# Side-chain substitutions in an antibody Fv against a BRO-N domain-containing protein

The starting design was an antibody Fv modelled against a BRO-N domain-containing protein from Oscillospiraceae.

Target sequence: MDYAARARRNISTDDLLQIASRVHSCSYGRNSIRSLDAEGDRWIVFADICKALGYKNPNHESKKVDPEEKRKLDIGLKNTLAVCINRRGLLRFSLFANKRDAADFQKWADKEIFGKGADTQ

Starting design: VH: EVQLVESGGDLVKPGGSLKLSCAASGFTFSSYTMSWVRQTPDKRLEWVATISFIGGNKYYPDSVKGRFTISRDNAKNTLYLQMSSLKSEDSAMYYCARAYPGDENVFAYWGQGTLVTVSA VL: DIVMTQSPSSLTVTAGEKVTMSCTSSQSLYSKYQGDDGLTWYQQKPGQPPKVLIYWASIRYSGVPDRFTGSGSGTDFTLTISSVQAEDLAVYYCQNTAFRPLTFGGGTKLELK

Co-folded model of the target and the binder:
Amino acid sequence: MDYAARARRNISTDDLLQIASRVHSCSYGRNSIRSLDAEGDRWIVFADICKALGYKNPNHESKKVDPEEKRKLDIGLKNTLAVCINRRGLLRFSLFANKRDAADFQKWADKEIFGKGADTQ
Amino acid sequence: EVQLVESGGDLVKPGGSLKLSCAASGFTFSSYTMSWVRQTPDKRLEWVATISFIGGNKYYPDSVKGRFTISRDNAKNTLYLQMSSLKSEDSAMYYCARAYPGDENVFAYWGQGTLVTVSA
Amino acid sequence: DIVMTQSPSSLTVTAGEKVTMSCTSSQSLYSKYQGDDGLTWYQQKPGQPPKVLIYWASIRYSGVPDRFTGSGSGTDFTLTISSVQAEDLAVYYCQNTAFRPLTFGGGTKLELK
């Protein structure tokens, strides 16, 4: 599992700085939650949501998200894109989630991820 | 309207170098992931390179890795492909493509292409 | 690398007929990071660049007529044209858009009588 080290051997310092500034990370408990801005909206990495809530199969859960509320975006993974969801997508996912802390996560993300960025920039 | 105009295709000898350009207009260039895709004489399509919309990540298939470099100049709304150590199998129509924002691996808009011929 | 195989290589039909063409991948296009199959269909009319028809196996791109339907999952995918129009004369390509390298099928050429 040294994918990042292999990728770094082929990436310039300027490219590394741009990658770091694109993807933000903040903590929800012990879980790191990645987000990024695209198309004037903010997007959370869906796999990070699933890990924080204890879902074992993120791609099964991804099918429940409306195509207009998700994107497949480059976050520097070796050979694939990451599924990301916007604020409305998270709200809708949380309403139908079968996990007790989904509402707490949604409220946290609403303040800590979606409530920042656009207003503070 | 979205326009992508490739240029720089030429006849070159094996081992030679060539730099392709793609002039973009009708959209905010810096907000889009851009790719090069080529079509060989037998009409097969091959993905050649991708550069992410901020210009950080660059990706290539093994067939061109180390020989081709994708780059962009967001101030000039221009995408580039620097090709070196050219081989006869690199002969193709080279298309500039703009990603679909919903899935950055999907090529939603294509230019008209520029022809590269590598021949002794 | 994921090999994309299309069949048939060509078809000749009469306008108004239903057309079905196949695309298979050497590996599943369903990834743990993506909940939809990363399979995209393009149409290339003579003298033109390709243009996207369908992404995620079954979602029509904006402006694509209802007669184009994508289906399938995993490794087996189908493009159906319910009633072929004269303007549908083209080569149709499928593409792996799930995993790099982003490989294409060899194409299916649609011809009209």

All structures were computed, and each outcome came from comparing predicted interfaces, not from measurement. Binder residues carry H: (heavy) or L: (light), target residues carry no prefix, and numbering runs sequentially along each chain.

CDR-H3 lay along a target strand, pairing its backbone with Lys72, while CDR-H2 reached Arg22 and Asp74. CDR-L1 met Asn59, Lys70, Lys72 and Val83, CDR-L2 rested against Pro67, and CDR-L3 followed the loop from Leu77 to Thr80.

1. Phenylalanine in place of L:Asp36 shifted predicted binding very unfavorably. The CDR-L1 aspartate had formed a salt bridge with Lys70 and a backbone hydrogen bond to Lys72, whereas the mutant could not be placed reliably. Exchanging an acid for a bulky ring beside these lysines was the likely cause. The starting design was retained.

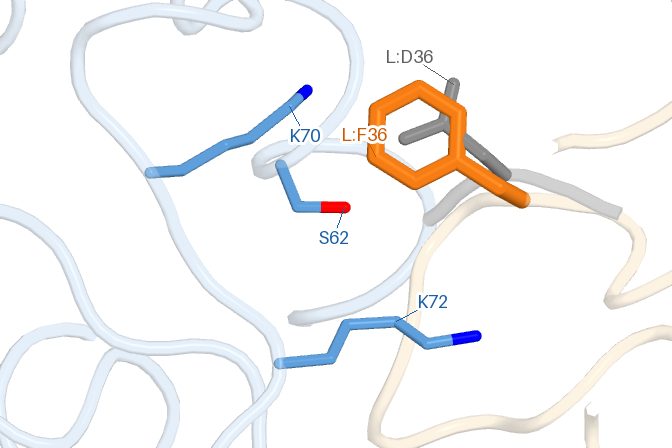
Phenylalanine in place of L:Asp36, with Ser62, Lys70 and Lys72 (old side chain gray, new orange, target residues blue). Only one of the repeated predictions is pictured each time, with dashes for its possible hydrogen bonds; the discussion ignores those that don't recur across predictions.

2. With histidine in place of H:Gly102 and leucine in place of H:Asp103, modelled engagement was greatly reduced. The glycine had paired with the Lys72 backbone, and the aspartate had lain against the same residue. No dependable arrangement emerged for the mutant, which was dropped. Either substitution may have disturbed the fit of CDR-H3 along the strand.

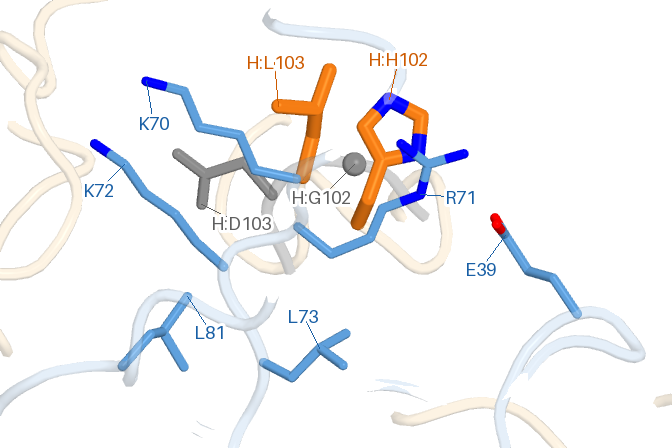
Histidine in place of H:Gly102 and leucine in place of H:Asp103, overlaid on the earlier pose beside Lys70 to Leu73.

3. After lysine was put in place of H:Pro101, serine in place of H:Gly102 and tyrosine in place of H:Asn105, predicted affinity was higher. The proline had touched Glu39, while the lysine formed a salt bridge with Glu68 and a backbone hydrogen bond to Arg71. Serine preserved the pairing with Lys72, and tyrosine offered Leu81 a broader surface than asparagine had. Their contributions could not be separated, and all three were carried forward.

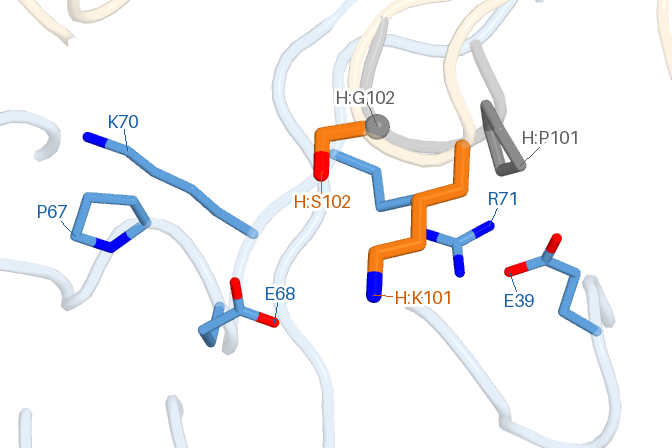
Lysine in place of H:Pro101 and serine in place of H:Gly102, with Glu39, Glu68 and Arg71.

4. Lysine in place of H:Asn57 and tyrosine in place of L:Asp37 moved computed binding sharply downward. The asparagine had only grazed Asp74, and the lysine formed a salt bridge with it. The tyrosine lost the aspartate's faint contact with Lys72. The Fv also shifted, and CDR-H2 left Leu36 and Ala38, which may have outweighed the new ion pair. Neither substitution was kept.

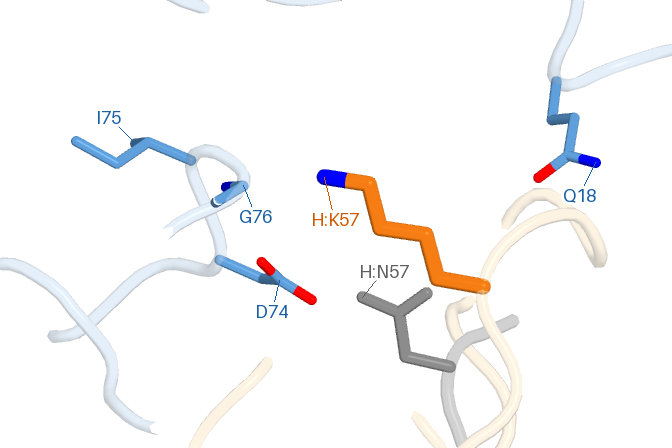
Lysine in place of H:Asn57, with Asp74, Ile75 and Gly76.

5. With leucine in place of both H:Gly55 and L:Gln34, predicted engagement improved on the best design so far. H:Leu55 lay against Ile75, where glycine had merely brushed Ile19 and Arg22. L:Leu34 gave up the glutamine's side-chain hydrogen bonds to Lys72 and Thr80, but bonded to Lys72 through its backbone and reached Leu81. Added nonpolar contact at either site plausibly helped, and both leucines were retained.

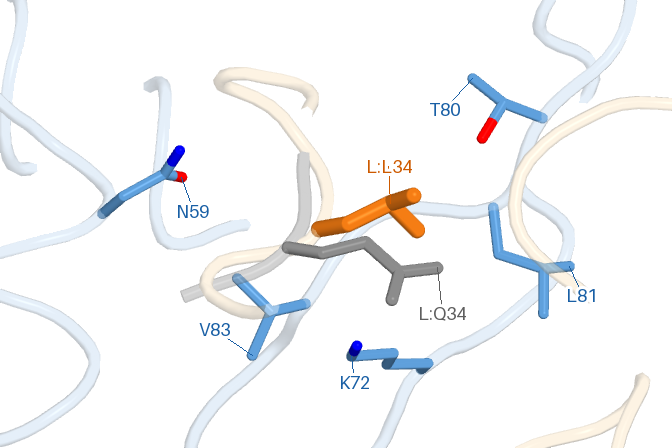
Leucine in place of L:Gln34, with Lys72, Thr80 and Leu81.

6. Following the introduction of tyrosine in place of H:Phe53, phenylalanine in place of H:Tyr105 and arginine in place of L:Ser31, expected affinity was much lower. The new rings preserved the contacts with Ala38 and Leu81, respectively. The arginine lost the serine's backbone hydrogen bond to Asn59 and brought positive charge near Lys72. Repulsion was a reasonable explanation, though not an isolated one, and the mutant was set aside.

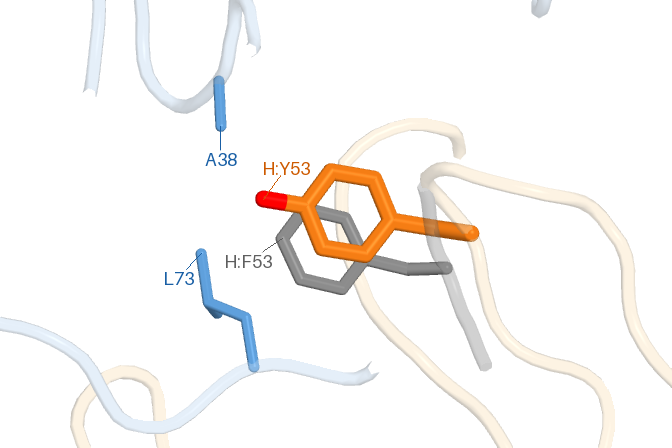
Tyrosine in place of H:Phe53, with Ala38 and Leu73.

7. Histidine in place of H:Glu104 and serine in place of L:Arg100 shifted modelled binding strongly for the worse. Backbone pairing with Lys72 and Asn79 survived, but the glutamate's hydrogen bond to the Asp74 backbone vanished, as did the arginine's to the backbones of Leu77 and Lys78. The Fv moved, suggesting that one or both long side chains had anchored it. The original residues stayed.

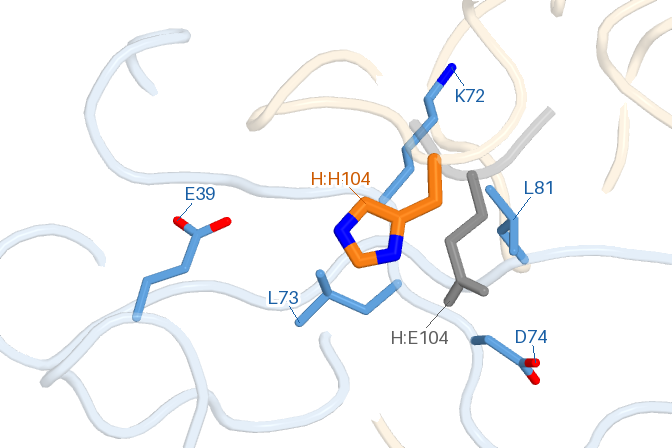
Histidine in place of H:Glu104, with Lys72, Leu73, Asp74 and Leu81.

8. With tyrosine in place of L:Phe99, computed engagement improved. Both rings lay against Asn79 and Thr80, so local contacts did not explain the gain. Elsewhere, H:Asp103 acquired a salt bridge with Lys72, and the backbones of L:Lys32 and L:Tyr33 bonded to Ser62, perhaps reflecting better seating overall. This mutant became the best design so far.

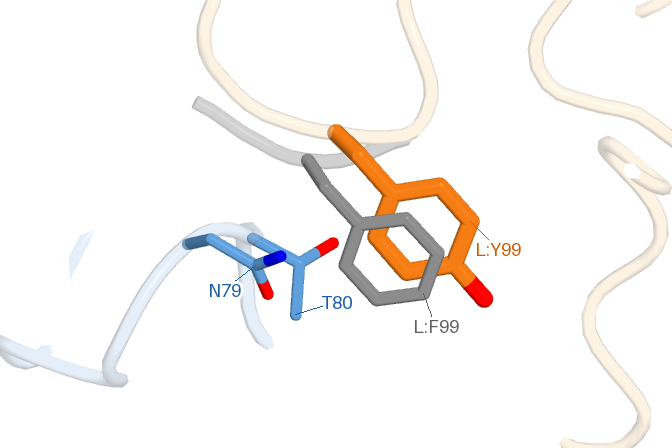
Tyrosine in place of L:Phe99, with Asn79 and Thr80.

9. After aspartate was put in place of H:Ser102 and threonine in place of both L:Tyr30 and L:Arg100, predicted affinity was far lower. The aspartate kept the Lys72 pairing and added a salt bridge with Arg71, although H:Asp103 lost its own with Lys72. L:Thr30 scarcely reached Asn59, on which the tyrosine had rested. L:Thr100, like serine earlier, lacked the bonds to Leu77 and Lys78, suggesting a need for arginine's reach without proving it. None was kept.

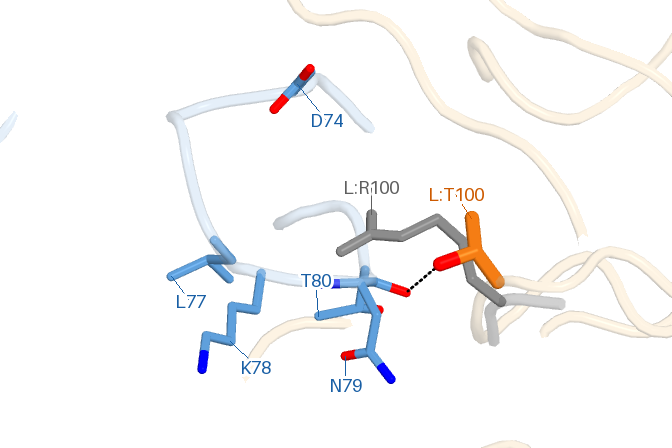
Threonine in place of L:Arg100, with Leu77, Lys78 and Asn79.

10. Glutamine in place of H:Asn57 shifted predicted binding unfavorably. By this stage the asparagine was hydrogen-bonded to Asp74, which the glutamine only skimmed, and the bridge from H:Asp103 to Lys72 also disappeared. Since both side chains end in an amide, the extra length probably spoiled the geometry. Asparagine remained.

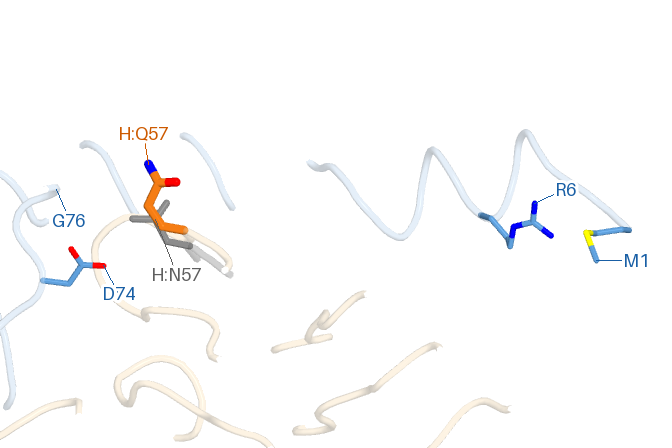
Glutamine in place of H:Asn57, with Asp74 and Gly76.

11. With proline in place of H:Gly56, glycine in place of L:Ser31 and serine in place of L:Gly35, modelled engagement was reduced. Proline made a new contact with Ile19, L:Gly31 replaced a glancing touch on Val83 with a backbone bond to Asn59, and L:Ser35 remained marginal. However, L:Lys32 left Lys56 and Pro58, and H:Asp103 lost its salt bridge. Altered loop flexibility may have been responsible, and the mutant was dropped.

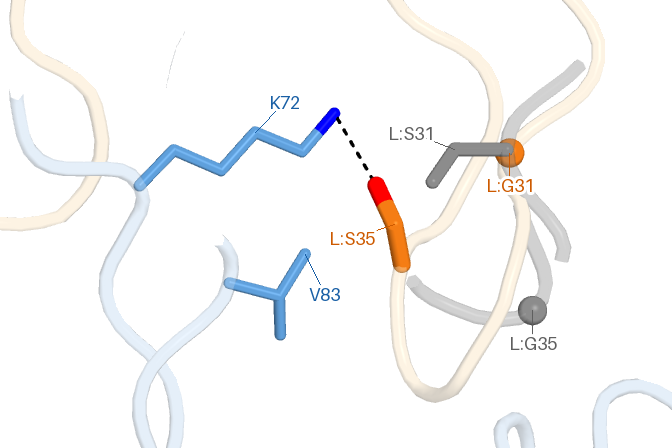
Serine in place of L:Gly35 and glycine in place of L:Ser31, with Lys72 and Val83, the earlier binder overlaid on the new pose.

12. Once aspartate stood in place of L:Lys32, expected affinity was lower. The lysine's contacts with Lys56, Pro58 and Ser62 gave way to a backbone hydrogen bond to Asn59. Neighboring L:Tyr33 left Phe46 and Cys50, and the H:Asp103 salt bridge was lost. The short acid seemed to unseat this part of CDR-L1, and lysine was retained.

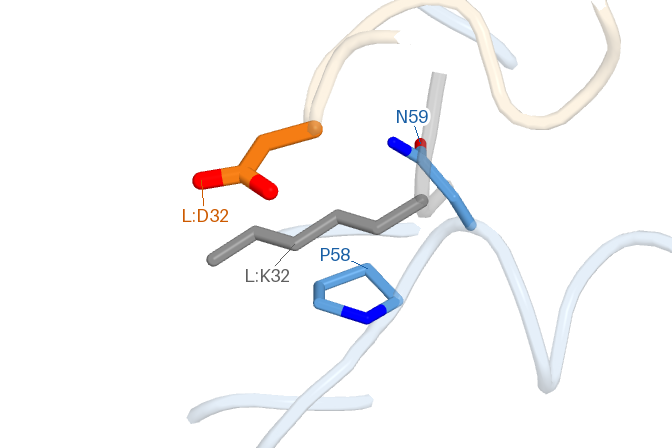
Aspartate in place of L:Lys32, with Pro58 and Asn59, the earlier binder overlaid on the new pose.

13. Glutamine in place of L:Leu34 and arginine in place of L:Tyr99 moved computed binding downward. Glutamine recovered its hydrogen bonds to Lys72 and Thr80, while arginine kept the tyrosine's contact with Asn79 but not Thr80. L:Lys32 again left Lys56 and Pro58, and the H:Asp103 salt bridge broke. Either substitution could have been responsible, and neither was adopted.

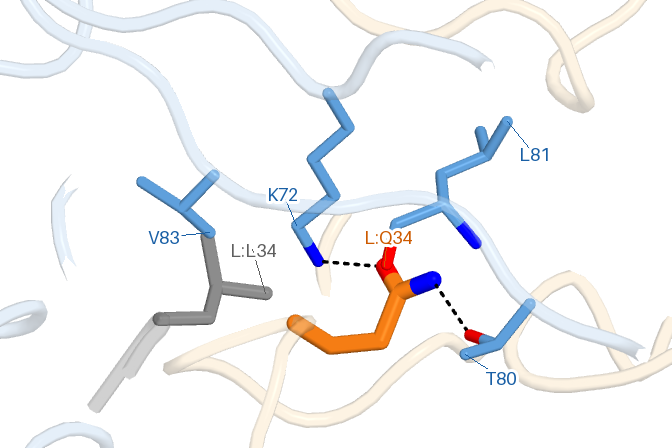
Glutamine in place of L:Leu34, with Lys72, Thr80 and Leu81, the earlier binder overlaid on the new pose.

14. With leucine in place of L:Lys32, predicted engagement was comparable to that of the best design so far. Leucine exchanged the contacts with Lys56 and Pro58 for one with Asn59 and, unlike aspartate, preserved the backbone bond to Ser62. Positive charge therefore appeared dispensable here, although the lysine stayed.

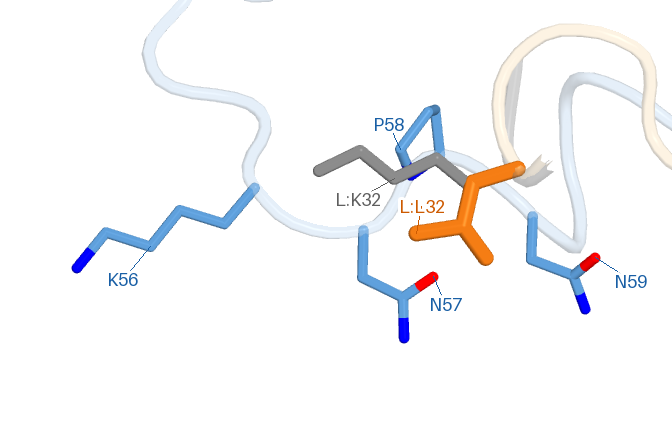
Leucine in place of L:Lys32, with Lys56, Pro58 and Asn59.

The best design overall was mutant 8, predicted to bind far better than the starting Fv. It carried H:Leu55, H:Lys101, H:Ser102, H:Tyr105, L:Leu34 and L:Tyr99, and its interface was modelled with confidence.

Final design: VH: EVQLVESGGDLVKPGGSLKLSCAASGFTFSSYTMSWVRQTPDKRLEWVATISFILGNKYYPDSVKGRFTISRDNAKNTLYLQMSSLKSEDSAMYYCARAYKSDEYVFAYWGQGTLVTVSA VL: DIVMTQSPSSLTVTAGEKVTMSCTSSQSLYSKYLGDDGLTWYQQKPGQPPKVLIYWASIRYSGVPDRFTGSGSGTDFTLTISSVQAEDLAVYYCQNTAYRPLTFGGGTKLELK

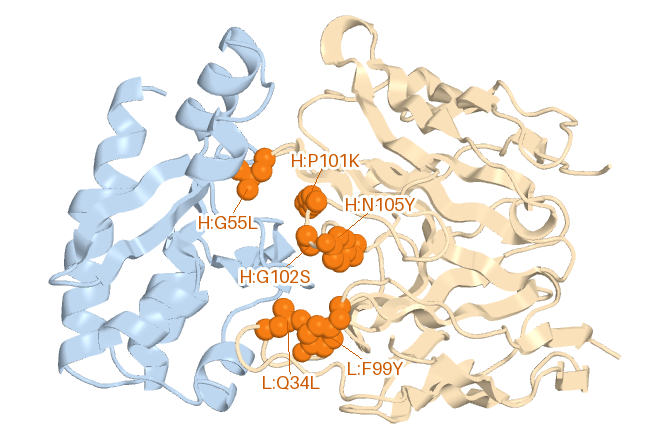
The whole final complex, with the target pale blue, the binder pale orange and side chains differing from the start as orange spheres.

The predictions favored a binder that held the target's backbone along the Lys72 strand and the following loop. H:Ser102 and H:Glu104 paired with the strand, and the long polar side chains of H:Glu104 and L:Arg100 reached the loop's main chain. Acids at L:Asp36 and H:Asp103 appeared to suit the region around Lys70 and Lys72, and the short amide of H:Asn57 suited Asp74. Aromatic and aliphatic groups surrounded this core, with H:Leu55 on Ile75, H:Tyr105 on Leu81, L:Tyr33 on Phe46 and Cys50, and L:Leu34 along Lys72. L:Tyr99, on Asn79 and Thr80, was the only gain shown in isolation.

The predictions disfavored phenylalanine in place of L:Asp36, a longer side chain in place of H:Asn57 and an acid in place of L:Lys32. Combined substitutions also cautioned against shortening L:Arg100 or bringing positive charge near Lys72. A new salt bridge did not ensure better predicted binding when established contacts were lost alongside it.